# Reading side-chain swaps in a minibinder against a DUF4377 protein

The target is a DUF4377 domain-containing protein from Flavobacteriaceae. Its site consists of strands and loops, where Met36, Tyr47, Tyr89, Ile91 and Tyr92 lie among acidic residues, including Asp34, Glu35, Asp83, Glu85, Glu87 and Asp90.

Target sequence: MKTIFFMFLSLTALMGKPTIQDSVVEATYNGYVDEMYEFTDADGSTYGFAEIEASAAQKYDLDSTDLVGKLFRVTYKMDTAVDEEDEEYDIYVIVDLKVLE

The starting binder, a 94-residue helical design: HHHHTQEERRRQEELREIIRELFRELRELLREARAAVAAGEHPKVVFYQLKIIVTMGRLYQAAKQLDDPASVLRPLAALREEAREIRAAARASQ

All structures and binding changes here are computed rather than measured. Each variant is built from the baseline, meaning the best design so far, and swapped residues always belong to the binder.

## Arg87 to Tyr, Arg91 to Phe

On helix 3, Arg87 forms salt bridges with target Asp83 and Glu87, and Arg91 with Asp90. The predicted effect of these swaps on binding is a large reduction. No reliable bound arrangement emerges, probably because aromatic rings cannot replace those charge pairs.

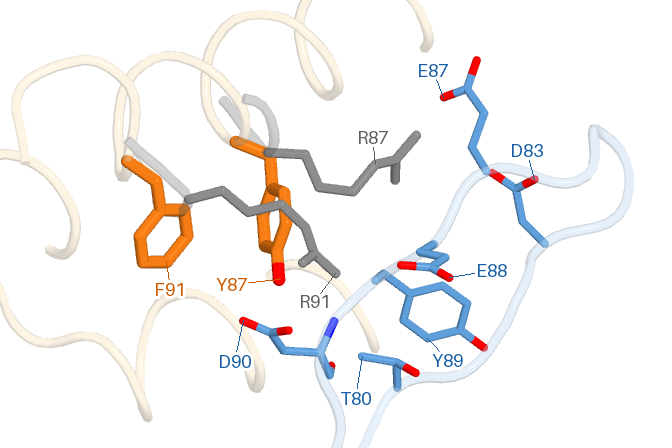
Arg87 to Tyr and Arg91 to Phe on the baseline pose, with old side chains gray, new ones orange and target residues, including Asp83, Glu87 and Asp90, blue. The close-ups each come from a single predicted structure, whose polar contacts are dashed; the discussion ignores those that don't recur across predictions.

## Arg84 to Phe, Arg91 to Lys

Arg84, also on helix 3, pairs with target Glu85 and Glu87, and Arg91 with Asp90. Here's what these swaps do: they leave predicted affinity about the same. Phe84 rests against Glu87 and Lys91 keeps the Asp90 bridge. A new bridge from binder Arg80 to target Asp83 may offset the lost ones. The baseline stays.

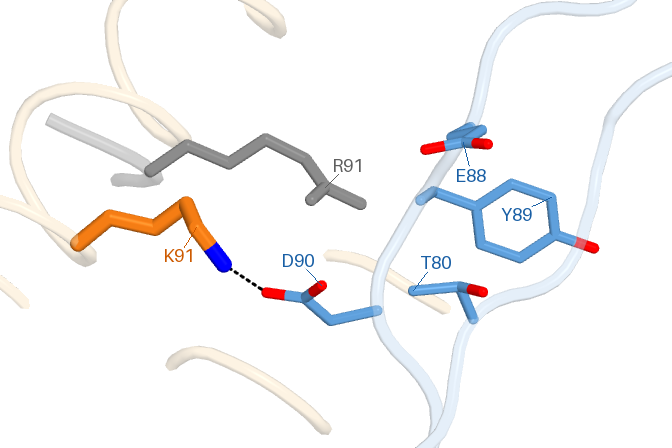
Arg91 to Lys beside target Tyr89 and Asp90.

## Val46 to Ile, Leu50 to Tyr

On helix 2, Val46 sits against target Asp90, Ile91 and Tyr92, and Leu50 against Met36, Ala50 and Tyr89. This variant shows better predicted binding. Both positions keep their partners, while Tyr50 also reaches Ile91 and hydrogen-bonds to the Glu35 backbone. Fuller packing and that bond plausibly help, though the swaps are not separated. Both carry forward.

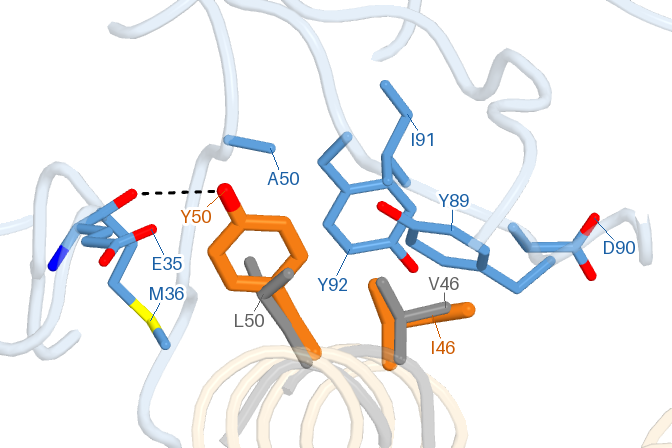
Leu50 to Tyr and Val46 to Ile among target Glu35, Met36, Tyr89 and Ile91.

## Arg80 to Gln, Arg87 to Lys

On helix 3, Arg80 bridges to target Asp83 and Glu85, while Arg87 pairs with Glu87 and leans on Tyr89. With these swaps, computed affinity worsens. Gln80 only grazes Glu85, and Lys87 hydrogen-bonds to the Glu88 backbone. The lost salt bridges are the likely cost.

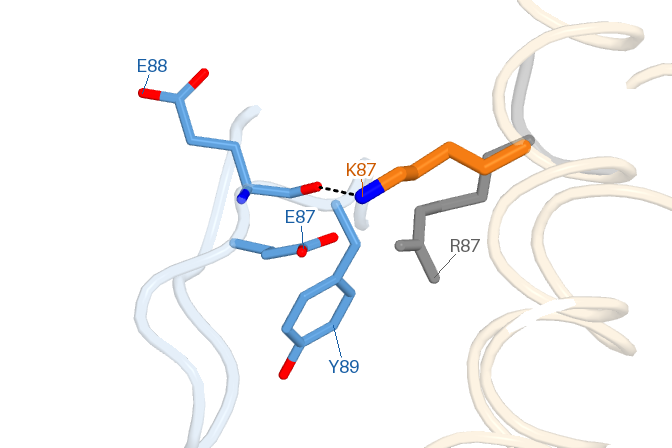
Arg87 to Lys near target Glu87, Glu88 and Tyr89.

## Tyr50 to Phe, Val54 to Phe

Tyr50 hydrogen-bonds to the backbone of target Glu35, a residue that Val54 touches from one turn along. The model says these swaps greatly weaken the interface. It finds no dependable pose, so the missing hydroxyl, crowding at 54, or both could be responsible.

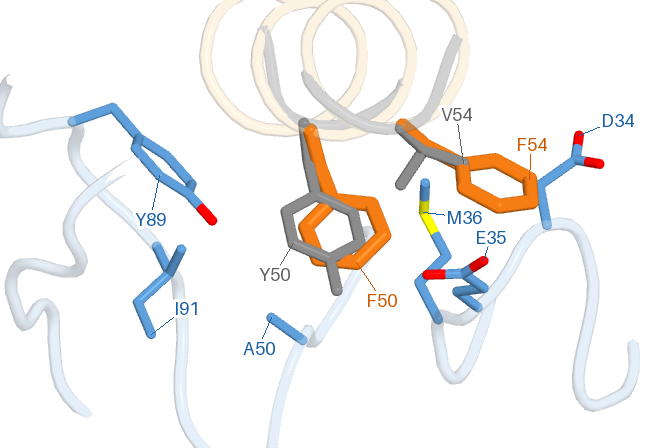
Tyr50 to Phe and Val54 to Phe on the baseline pose, near target Glu35 and Met36.

## Pro43 to Asp, Val54 to Leu

Pro43, early in helix 2, lies against target Tyr47, and Val54 against Glu35. One would expect this variant to bind far more weakly. Its placement is uncertain, but aspartate seems a poor substitute for proline against an aromatic ring on an acidic target.

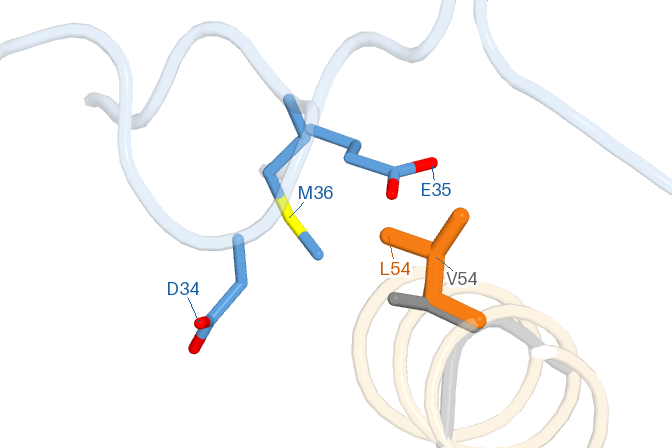
Val54 to Leu on the baseline pose, near target Asp34 and Glu35.

## Lys51 to Leu, Arg80 to Val

Lys51 on helix 2 pairs with target Asp34 and touches Met36, while Arg80 pairs with Asp83 and Glu85. The modelled effect on binding is a reduction. Leu51 still touches both neighbours, and Val80 hardly reaches Glu85. New contacts elsewhere apparently fail to repay the lost charge pairs.

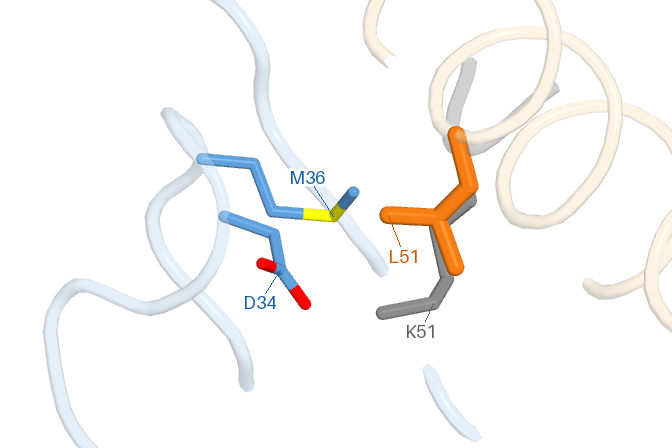
Lys51 to Leu beside target Asp34 and Met36.

## Tyr60 to His, Arg87 to Met

Tyr60 on helix 2 rests on target Glu84, and Arg87 engages Glu87 and Tyr89. Together, these swaps sharply lower predicted affinity. The model cannot place the binder confidently. Methionine offers a long chain without a charge, so the lost salt bridge is a reasonable suspect.

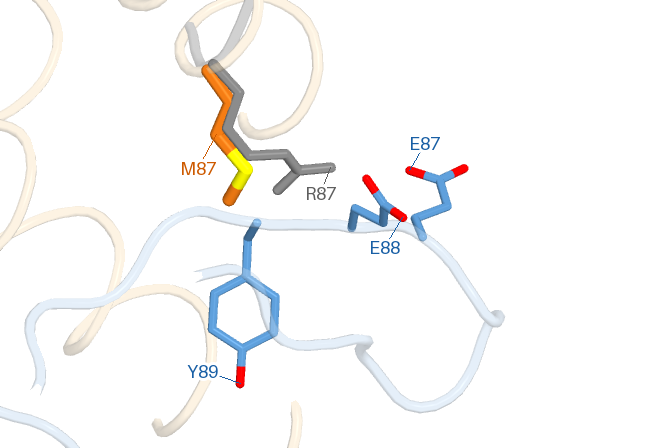
Arg87 to Met on the baseline pose, near target Glu87 and Tyr89.

## Pro43 to Asp, Tyr60 to Phe

Pro43 contacts target Tyr47, and Tyr60 contacts Glu84. This variant shows much poorer computed binding, with no trustworthy pose. Both variants containing Asp43 fare this way, which casts suspicion on it without isolating it.

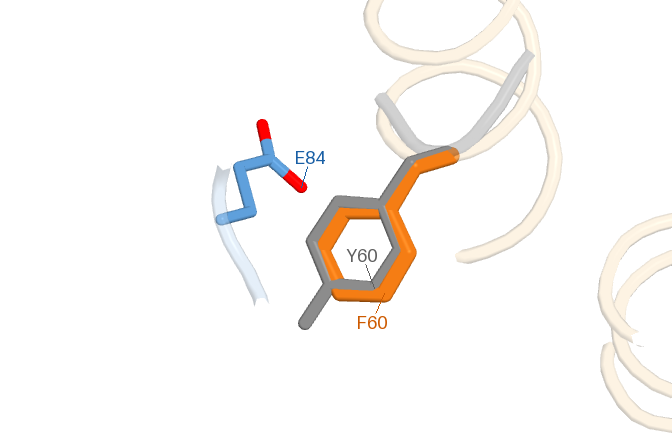
Tyr60 to Phe on the baseline pose, near target Glu84.

## Pro43 to Leu, Ile53 to Val

Pro43 meets target Tyr47, while Ile53, midway along helix 2, meets Tyr89. With both swaps in, predicted affinity drops. Leu43 touches Tyr47 and Tyr92, and Val53 keeps Tyr89, but binder Arg87 loses its contact with that ring. Looser packing there is possible, though the contacts offer no clear explanation.

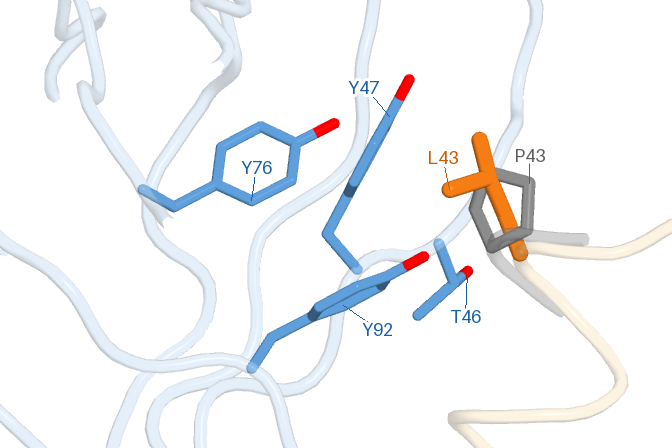
Pro43 to Leu beside target Tyr47 and Tyr92.

## Val54 to Arg, Tyr60 to His

Val54 sits against target Glu35, and Tyr60 against Glu84. The model says this pair strengthens the interface. Arg54 keeps the Glu35 contact and adds a salt bridge, while His60 just brushes Glu85. Charge pairing is the likelier explanation, although neither swap is tested alone. Both join the baseline.

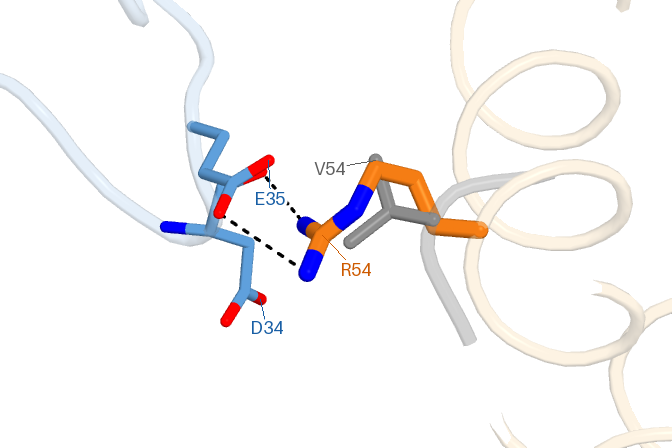
Val54 to Arg beside target Asp34 and Glu35.

## Ile46 to Lys

Ile46 nestles against target Asp90, Ile91 and Tyr92. One would expect the lysine variant to bind much more weakly, and no convincing complex is found. Even on an acidic target, a positive charge is probably costly where it replaces nonpolar packing.

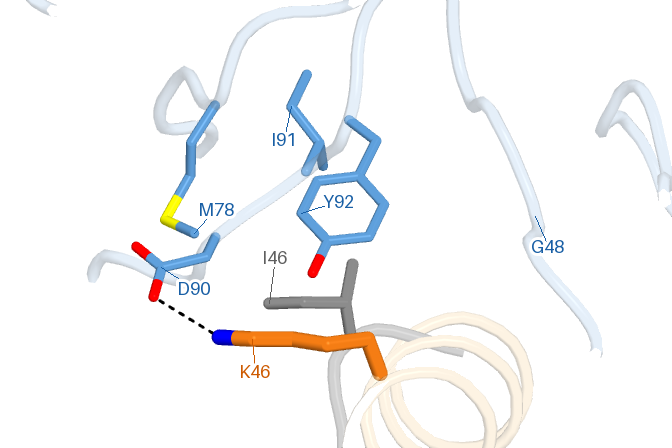
Ile46 to Lys on the baseline pose, near target Asp90, Ile91 and Tyr92.

## Ile53 to Tyr

Ile53 now touches target Asp83 and Tyr89. The predicted effect of tyrosine on binding is an improvement. Tyr53 keeps both contacts and hydrogen-bonds to Glu87, suggesting that a long ring with a polar tip suits this spot. Binder Arg54 also gains a bridge to target Asp34. This becomes the baseline.

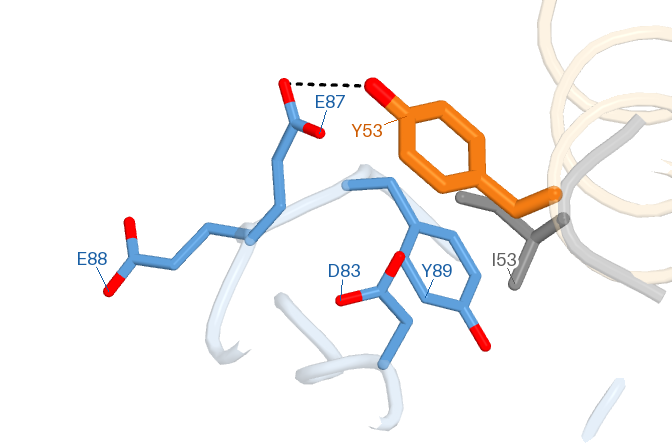
Ile53 to Tyr among target Asp83, Glu87 and Tyr89.

## Arg54 to Glu, Arg80 to Glu

Arg54 pairs with target Asp34 and Glu35, and Arg80 with Asp83 and Glu87. Here's what reversing both charges does: it lowers predicted affinity. Glu54 sits near the like-charged Glu35, and Glu80 has no lasting partner. Repulsion probably compounds the loss of the bridges.

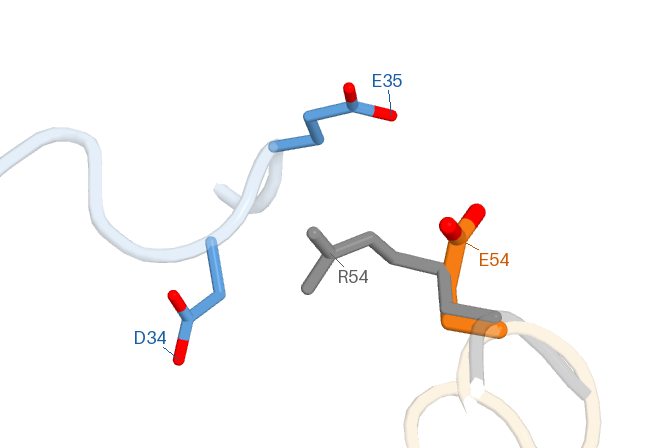
Arg54 to Glu beside target Asp34 and Glu35.

## Lys44 to Leu

Lys44 on helix 2 only skims target Thr46. The leucine variant shows essentially unchanged predicted binding. Leu44 settles against Thr46, a contact apparently too minor to matter, and is not kept.

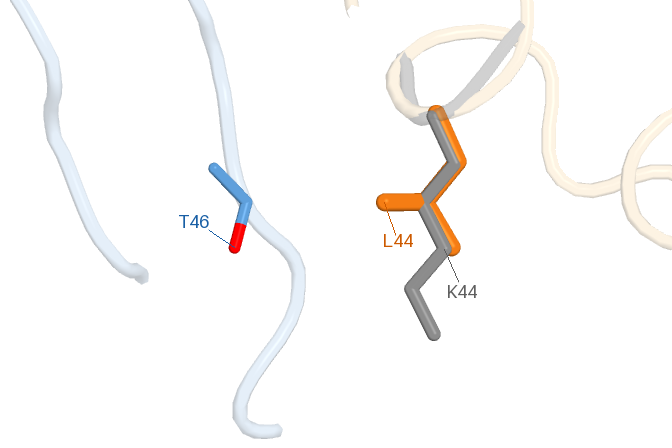
Lys44 to Leu beside target Thr46.

## Arg24 to Pro, Leu66 to Ser

Neither Arg24 on helix 1 nor Leu66 in a loop has a consistent target contact. After these swaps, computed affinity is about level. The replacements also stay off the interface, which may explain why, though proline can destabilize a helix. Neither is kept.

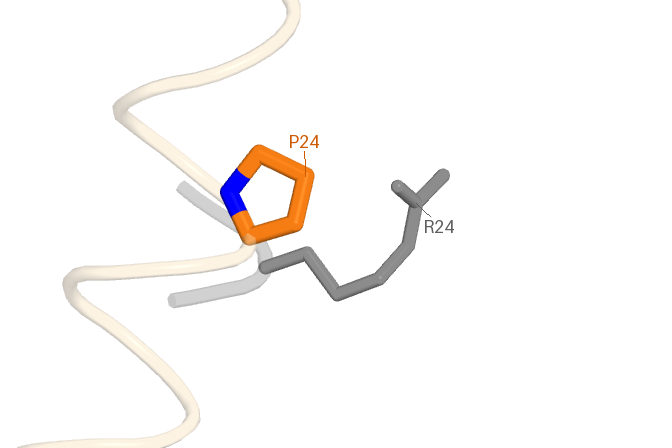
Arg24 to Pro, with no target residue close enough to draw.

## Lys44 to Thr, Tyr53 to Glu

Lys44 grazes target Thr46, while Tyr53 contacts Asp83, Glu87 and Tyr89. The model says these swaps weaken the interface. Thr44 remains marginal. Glu53 loses the Glu87 hydrogen bond and puts a negative charge beside Asp83, making it the likelier cause.

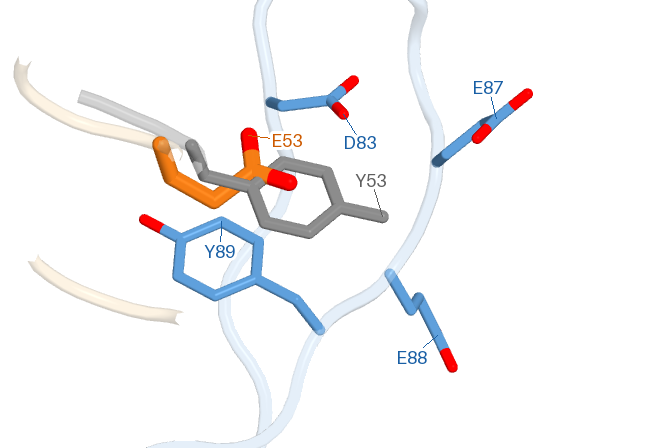
Tyr53 to Glu among target Asp83, Glu87 and Tyr89.

## Phe47 to Tyr

Phe47 on helix 2 lies against target Met36 and Thr46. One would expect this variant to bind about as tightly as the baseline, which stays. The ring keeps both partners and its hydroxyl appears to add nothing. Binder Arg54 loses its bridge to target Asp34 without evident cost.

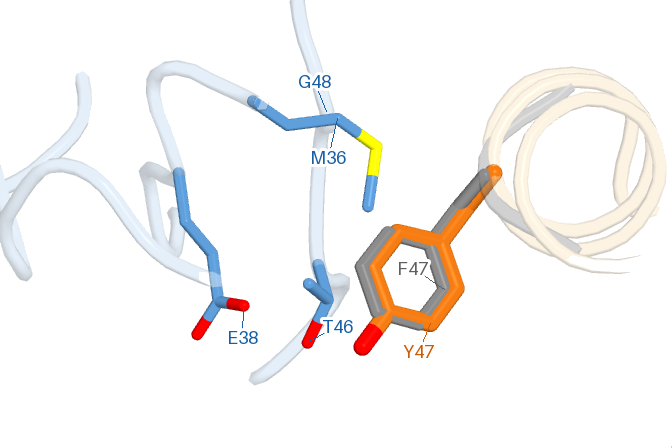
Phe47 to Tyr near target Met36, Glu38 and Thr46.

## Phe47 to Tyr, Glu81 to Gln

Phe47 touches target Met36 and Thr46, while Glu81 on helix 3 has no stable target partner. The predicted effect on binding is neutral. The new tyrosine packs as the phenylalanine does and Gln81 stays unengaged, so removing an acid outside the interface seems to offer little here. Neither swap is kept.

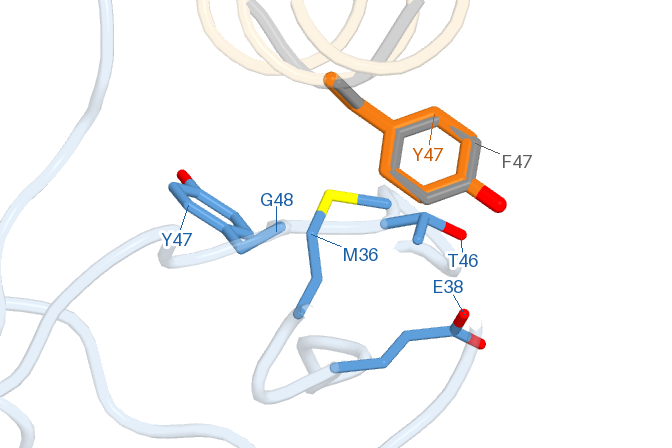
Phe47 to Tyr near target Met36, Thr46 and Gly48.

## What this target wants

The best design is the Ile53 to Tyr variant, which also carries Val46 to Ile, Leu50 to Tyr, Val54 to Arg and Tyr60 to His. It is predicted to bind far better than the start, with a confidently modelled interface.

Final sequence: HHHHTQEERRRQEELREIIRELFRELRELLREARAAVAAGEHPKVIFYQYKIYRTMGRLHQAAKQLDDPASVLRPLAALREEAREIRAAARASQ

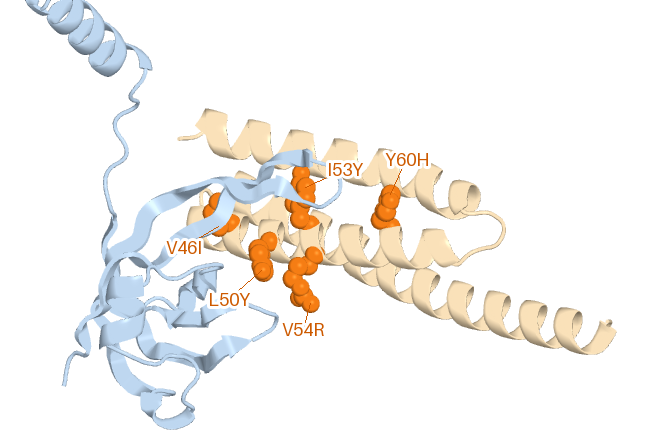
The final complex, with the target pale blue, the binder pale orange and changed side chains as orange spheres.

On binder helix 2, the predictions favor nonpolar packing from Pro43 and Ile46, and either Phe or Tyr at 47. Tyrosines suit 50 and 53, where both pack against target Tyr89 and add hydrogen bonds, to the Glu35 backbone and Glu87 respectively.

Around that core, they favor positive charge. Binder Lys51 and Arg54 face target Asp34 and Glu35, while the helix 3 arginines face Asp83, Glu87 and Asp90. Arg80 and Arg87 look worth keeping, since every variant replacing either scores worse, though always alongside another swap. Phe84 with Lys91 is tolerated.

The predictions argue against lysine at 46 and, on the less direct evidence of paired swaps, against replacing Pro43, putting acids at 53, 54 or 80, or placing bulky nonpolar residues at 54.